A binder for this site on the DUF1877 family protein from Actinomycetes had to cover a patch of valine, leucine and aromatic side chains while also accommodating a rim of acidic residues, arginines and exposed backbone. All structures and effects described here were computed, and none was measured experimentally.

Target sequence: MVICDYFSAPDDDAAVRVLDEYGGPDASAFDVVSLKGMDPVVATARLETVLTGCTYEEASRRPRAGRLLSSPDAESAFVVSVSDTLREALASASPEDLVEAAGPWAGTEELRASGVTSETAVEALELLSGVAVRARAAGHRLYCWWAL

Starting minibinder, 93 residues: DDEEELEFLRELFRSFMKFANEFEKKRDKKGKKNLRLAIKMYLLMYNFLKNDDDDEDDIDKAFDKIDDPKMKKVFGKYKDLMKEFKKKKKKKK

In silico complex, binder last:
Amino acid sequence: MVICDYFSAPDDDAAVRVLDEYGGPDASAFDVVSLKGMDPVVATARLETVLTGCTYEEASRRPRAGRLLSSPDAESAFVVSVSDTLREALASASPEDLVEAAGPWAGTEELRASGVTSETAVEALELLSGVAVRARAAGHRLYCWWAL
Amino acid sequence: DDEEELEFLRELFRSFMKFANEFEKKRDKKGKKNLRLAIKMYLLMYNFLKNDDDDEDDIDKAFDKIDDPKMKKVFGKYKDLMKEFKKKKKKKK
Repeated sequence: MVICDYFSAPDDDAAVRVLDEYGGPDASAFDVVSLKGMDPVVATARLETVLTGCTYEEASRRPRAGRLLSSPDAESAFVVSVSDTLREALASASPEDLVEAAGPWAGTEELRASGVTSETAVEALELLSGVAVRARAAGHRLYCWWAL
Repeated sequence: DDEEELEFLRELFRSFMKFANEFEKKRDKKGKKNLRLAIKMYLLMYNFLKNDDDDEDDIDKAFDKIDDPKMKKVFGKYKDLMKEFKKKKKKKK
């Protein structure tokens, strides 16, 4: 199963340094949540569309959406940025917004293929929103460590 | 135009997920290596098409290292399609 650790960092350099350590962002050093089947390219763009009503094209073309930050020579894992627009949408969402988004998000073709249920999606959104709120308060951006 | 690229990238992602599920069931060490190469190819192709990054050599290097015959055939097809999209972008410039 593909592992996607979503975490906050003050800038891209700090985020990429996660690759200096084995096994991804350590919870003692980073505000991090580990998710499965929710990739930082397609699933996050779909999430933005559900949370904000934008089109998939608009979400996927955000400058930082799905941007590969780590070296293409990396052998074990990759660090990808999450758009600032999605961080803000997650940080601004009420608990009701997250519950309402979970069904449509889990129902997207890509998340269904990954086996994500509405219940799992609610849990994931609550965790992601928490990281986003804390990131906004600290002036941090969101990132994903993507590995097997 | 842009919709075609986005649909291509979604199809590539879905193909990657099919292989990931198959290799997870087998718990195959070679499968993990090939899946890492596929993630790299996907991310490089995505960024190449979406952000105009010039990473074609890195895509070719990752593809050359894939040794699973089914993945090689499928991802070779996607690599060729990506290059066709690059040619269309050059004509628009």

The binder's first two helices lay across the patch, which included target V41, V42, F78 and W146. Each mutant was compared with the reference, the best design up to that point.

## Mutant 1: E24→L

The swap E24→L in helix 1 was predicted to weaken binding. The glutamate had rested against target M1 and hydrogen-bonded to its backbone. Leucine's side chain cannot form that bond, a plausible cause, although the mutant could not be placed reliably on the target.

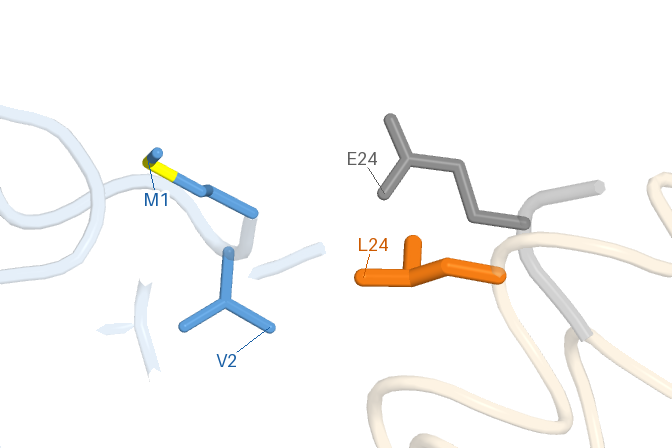
E24→L beside target M1 and V2, with the old side chain in gray, the new one in orange and target residues in blue. The close-ups each come from a single predicted structure, whose polar contacts are dashed; the text follows the consensus of the predictions, so the two can differ.

## Mutant 2: A20→R, L35→D, R36→V, Y46→R

Together, A20→R, L35→D, R36→V and Y46→R were predicted to impair binding severely. A20 had lacked a steady partner, but in helix 2, L35 and R36 had touched target L148, while Y46 had met target V41 and G66 and bonded to the backbone of target S60. No reliable complex emerged. Placing charges against nonpolar surface may have been costly, but no swap was tested separately.

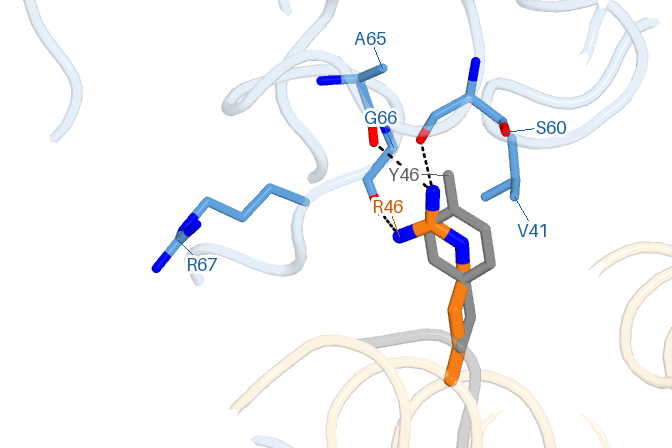
Y46→R with target V41, S60, A65, G66 and R67.

## Mutant 3: F13→W

F13→W in helix 1 left predicted binding essentially unchanged and was not kept. Phenylalanine had contacted target D39, V42, E110 and W146, whereas tryptophan retained only V42 and E110. The larger ring apparently fitted without offering a net advantage.

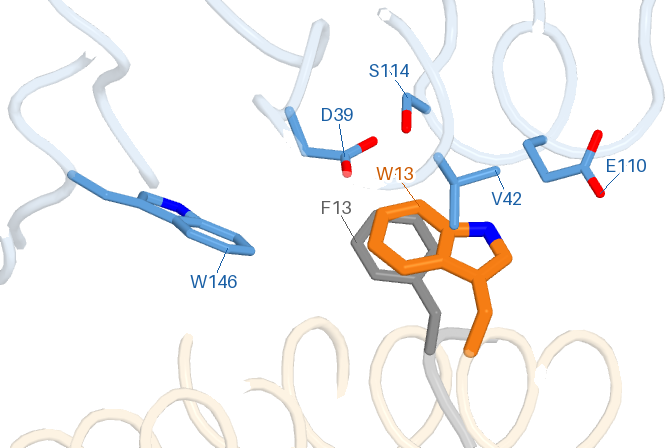
F13→W among target D39, V42, E110, S114 and W146.

## Mutant 4: R10→D, R14→K, M17→H, N47→H

The mutant carrying R10→D, R14→K, M17→H and N47→H was predicted to bind far worse. The helix 1 arginines had formed salt bridges to the target's E109/E110 pair, M17 had grazed target S114, and N47 had bonded to the target backbone at G66 and L68. Aspartate might have repelled the glutamates, and histidine might have missed the backbone bonds, but there was no dependable model to check either idea.

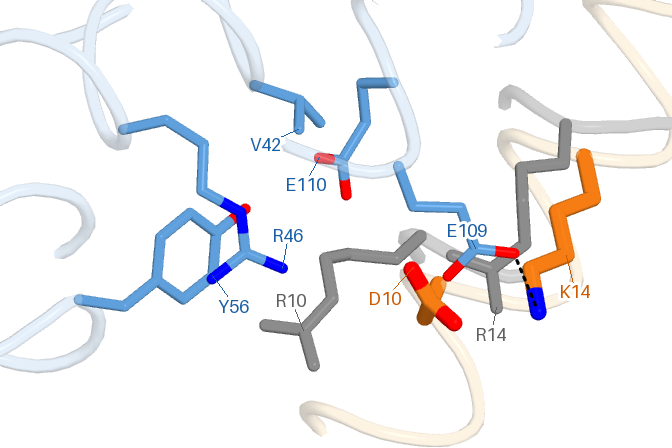
R10→D and R14→K near target R46, Y56, E109 and E110.

## Mutant 5: A20→K

A20→K in helix 1 was predicted to strengthen binding greatly, and this mutant became the reference. Where alanine had made no lasting contact, lysine lay against target V2. Binder E24 also gained contact with V2 and moved its backbone hydrogen bond there from target M1. Lysine's long hydrocarbon stem probably helped to secure the target's N-terminus.

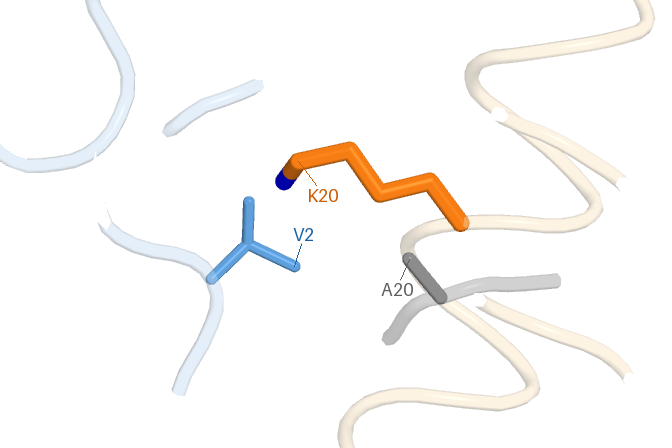
A20→K next to target V2.

## Mutant 6: E5→Y, M17→A, K40→V, N47→F

Combining E5→Y, M17→A, K40→V and N47→F was predicted to weaken binding sharply. In helix 1, tyrosine gave up a salt bridge to target R61, and alanine no longer reached target S114. In helix 2, valine still touched target F78 and phenylalanine target R67, but the hydrogen bonds to the target backbone at P72, A74, G66 and L68 were gone. Nonpolar contact seemed a poor substitute for these polar links.

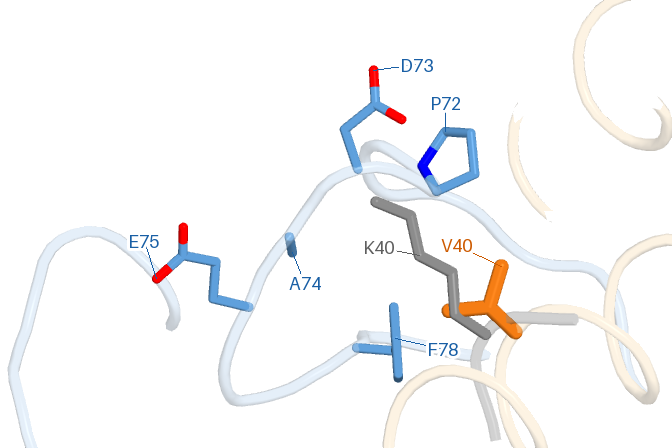
K40→V with target P72, D73, A74, E75 and F78.

## Mutant 7: D2→P

D2→P was predicted to improve binding and joined A20→K in the reference. The aspartate, at the start of helix 1, had sat near the similarly charged target E57. Proline only brushed target E57 and R61, so relief of repulsion was a likelier explanation than new packing. Proline is also generally tolerated in a helix's first turn.

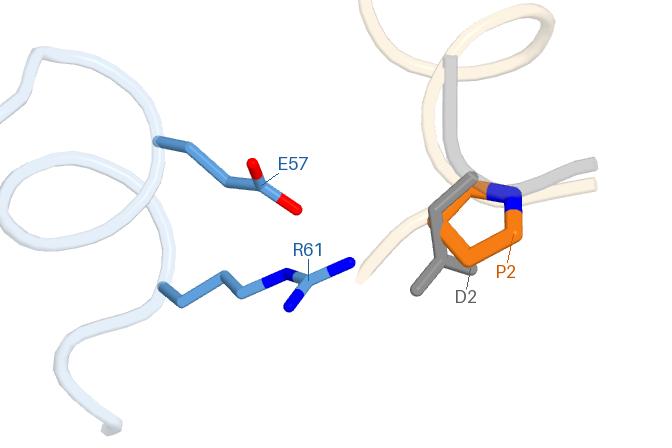
D2→P near target E57 and R61.

## Mutant 8: R10→Y, F13→M, E24→D, K40→A

With R10→Y, F13→M, E24→D and K40→A, the design was predicted to bind much worse. Tyrosine removed a positive charge near target R46 and met target Y56, while methionine lost contact with target D39. The shorter aspartate bonded to target M1 instead of V2, and binder K20 also left V2. Alanine forfeited the backbone bonds to target P72 and A74. These losses together probably outweighed any electrostatic relief.

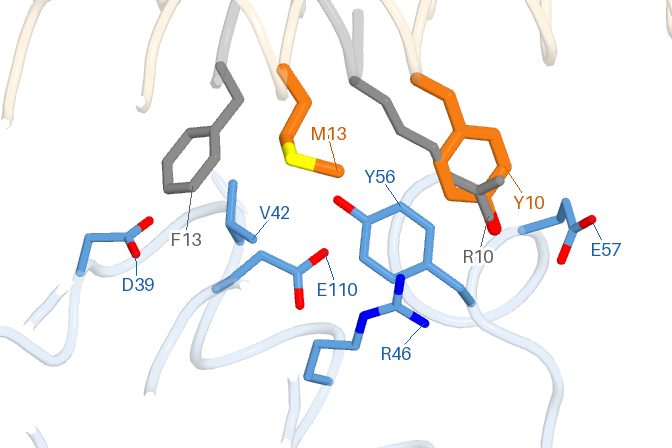
F13→M and R10→Y among target D39, V42, R46, Y56 and E110.

## Mutant 9: K89→R

K89→R in helix 4 was predicted to impair binding. Neither side chain engaged the target steadily. Binder K32 lost its contact with target L148, but the contacts offered no clear explanation.

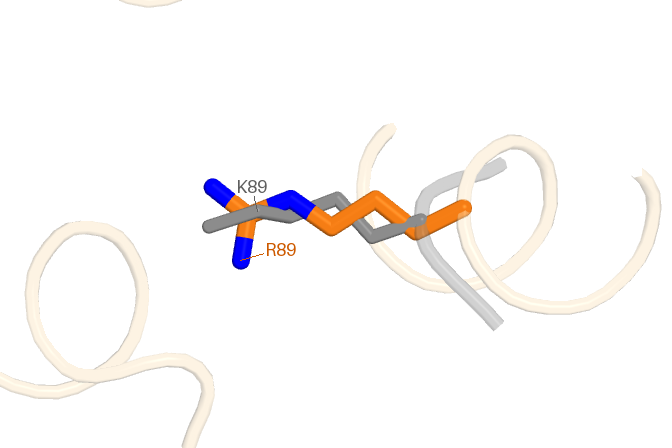
K89→R, with no target residue close enough to be drawn.

## Mutant 10: L43→I

L43→I in helix 2 was predicted to weaken binding greatly. Leucine had nestled among target L68, F78, V80 and W146, and isoleucine reached only F78 and W146. Several peripheral contacts also lapsed. The two residues are isomers, but isoleucine branches closer to the backbone, which suggested that this pocket depended on shape as well as hydrophobicity.

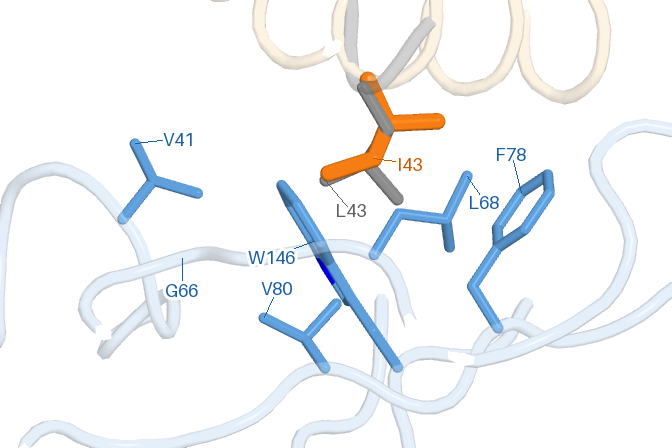
L43→I facing target L68, F78, V80 and W146.

## Mutant 11: K32→G, L35→Q, K50→E, D58→E

The swaps K32→G, L35→Q, K50→E and D58→E were jointly predicted to impair binding heavily. K32 and L35 had covered target L148, K50 had bonded to the target backbone around R61, and D58 in helix 3 had touched target P72. The mutant's placement was uncertain. Reduced nonpolar cover and the loss of lysine's hydrogen-bond donor could both have contributed.

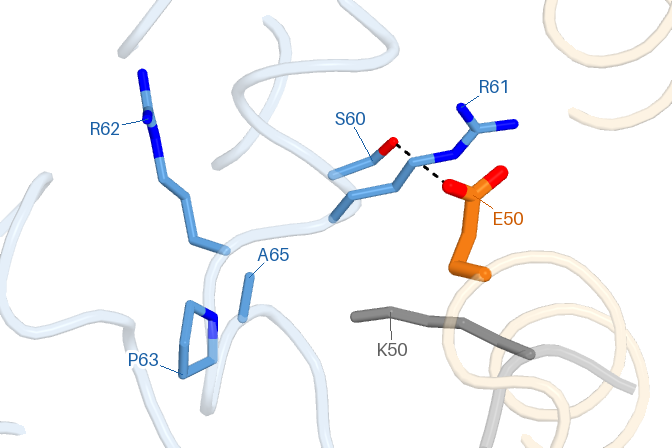
K50→E beside target S60, R61, R62, P63 and A65.

## Mutant 12: R14→F, Y42→F, Y46→H, K50→T

The design with R14→F, Y42→F, Y46→H and K50→T was predicted to bind better, and all four swaps entered the reference. In helix 1, F14 traded a salt bridge with target E109 for packing across target E109, E110 and A113, while binder R10 took up a bridge to E109.

In helix 2, F42 kept target V41 and W146 and added target V42. H46 stayed on target V41, left G66 and hydrogen-bonded to target Y56. T50 exchanged lysine's backbone bonds for contact with target S60 and a hydrogen bond to target R67. Broader packing with replacement polar links may explain the gain, which could not be assigned to any one swap.

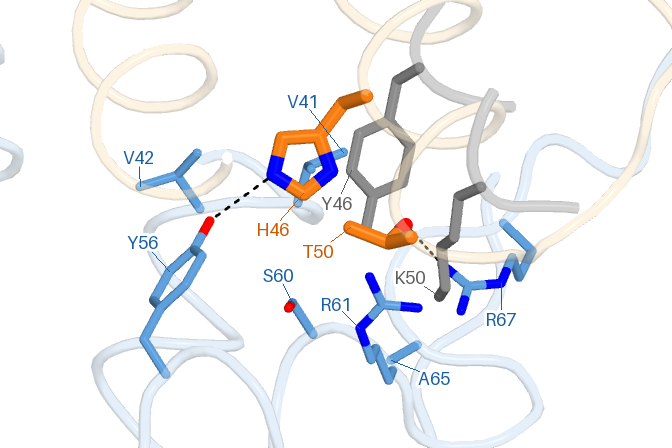
K50→T and Y46→H with target V41, Y56, S60, R61 and R67.

## Mutant 13: K32→R

Predicted binding was about the same after K32→R, so the reference stood. Both side chains merely skimmed target L148 from helix 2, consistent with a peripheral position. A new contact between binder L44 and target P72 brought no evident benefit.

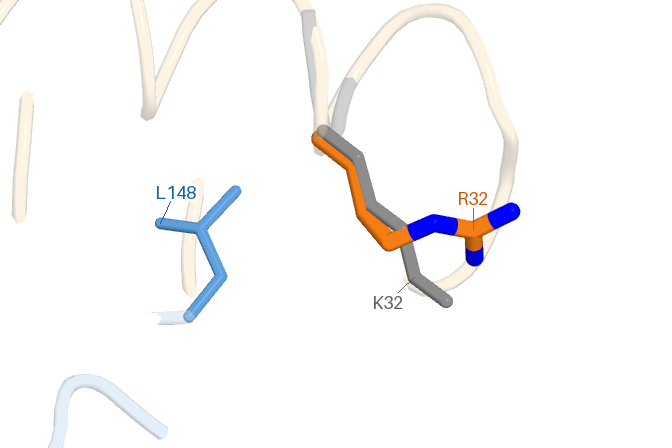
K32→R near target L148.

## Mutant 14: F14→Y, M17→Q, R36→Q, L43→P

F14→Y, M17→Q, R36→Q and L43→P gave a mutant predicted to bind far worse. F14 and M17 had rested on the target helix spanning E109 to S114, R36 on target E75 and L148, and L43 in the hydrophobic pocket. No trustworthy arrangement was found. Proline could have distorted helix 2 while vacating the pocket, though its effect was not isolated.

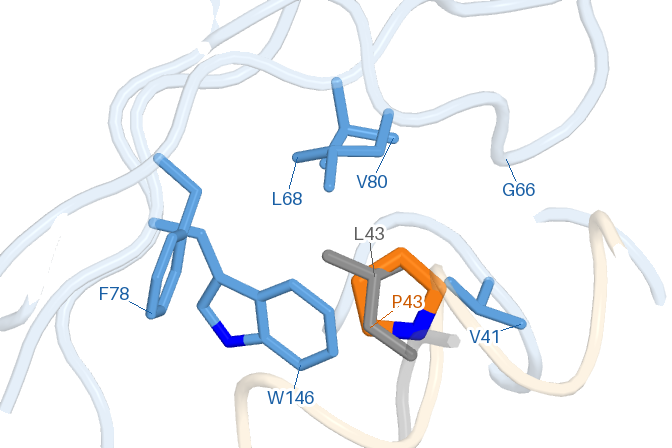
L43→P facing target L68, F78, V80 and W146.

## Mutant 15: N47→G, L49→E, N51→V, D52→E

Around the end of helix 2, N47→G, L49→E, N51→V and D52→E were predicted to weaken binding severely. Glycine lost the backbone bonds to target G66 and L68, and valine the bond to target R67. The salt bridge to target R61 moved from binder position 52 to 49, and binder H46 lost its bond to target Y56. The thinner hydrogen-bond network was a likely cause.

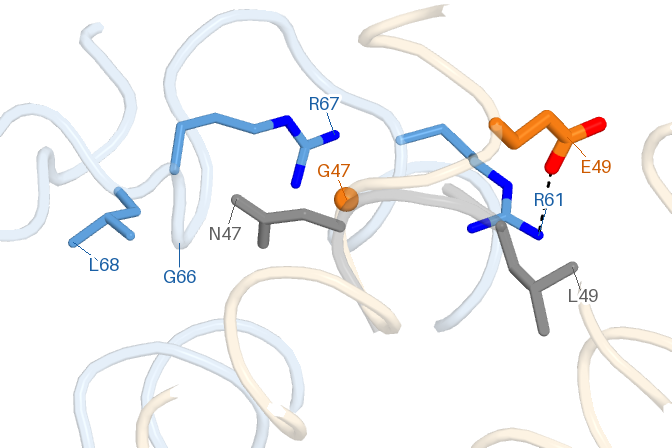
N47→G and L49→E with target R61, G66, R67 and L68.

## Mutant 16: R10→H

R10→H made no appreciable difference to predicted binding and was not adopted. Histidine replaced the salt bridge to target E109 with a hydrogen bond and close contact, and binder L6 touched target Y56. These gains may have offset the lost charge pairing.

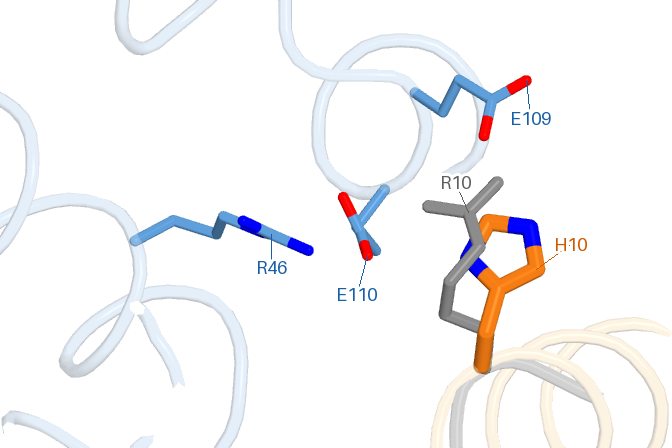
R10→H near target R46, E109 and E110.

## Final design and target preferences

The best design was mutant 12, which carried D2→P, R14→F, A20→K, Y42→F, Y46→H and K50→T and was predicted to bind far better than the start.

Final sequence: DPEEELEFLRELFFSFMKFKNEFEKKRDKKGKKNLRLAIKMFLLMHNFLTNDDDDEDDIDKAFDKIDDPKMKKVFGKYKDLMKEFKKKKKKKK

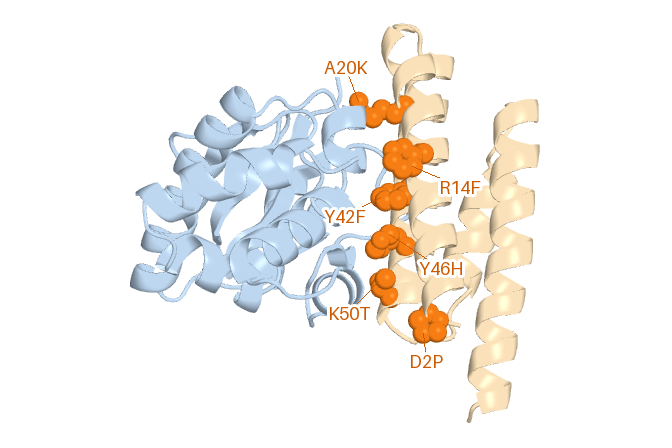
The final complex, with the target in pale blue, the binder in pale orange and side chains that differ from the start as orange spheres.

The predictions favored a nonpolar center, with binder F13, F16, I39, F42 and L43 covering the patch around target W146. Position 43 preferred leucine to isoleucine, whereas position 13 accepted either phenylalanine or tryptophan. At the target's N-terminus, single swaps supported lysine at binder position 20 and glutamate at 24. Near target E57, proline was preferred to aspartate at binder position 2.

Around the rim, the favored design used binder K40 and N47 to bond to target backbone, F14 to cover the acidic helix, and H46 and T50 to bond to target side chains, although this evidence came from combined swaps. Either arginine or histidine served at binder position 10. The predictions argued against reshaping L43 and, less directly, against proline within helix 2, polar replacements for binder L35, and stripping hydrogen-bonding groups from binder positions 40 and 47.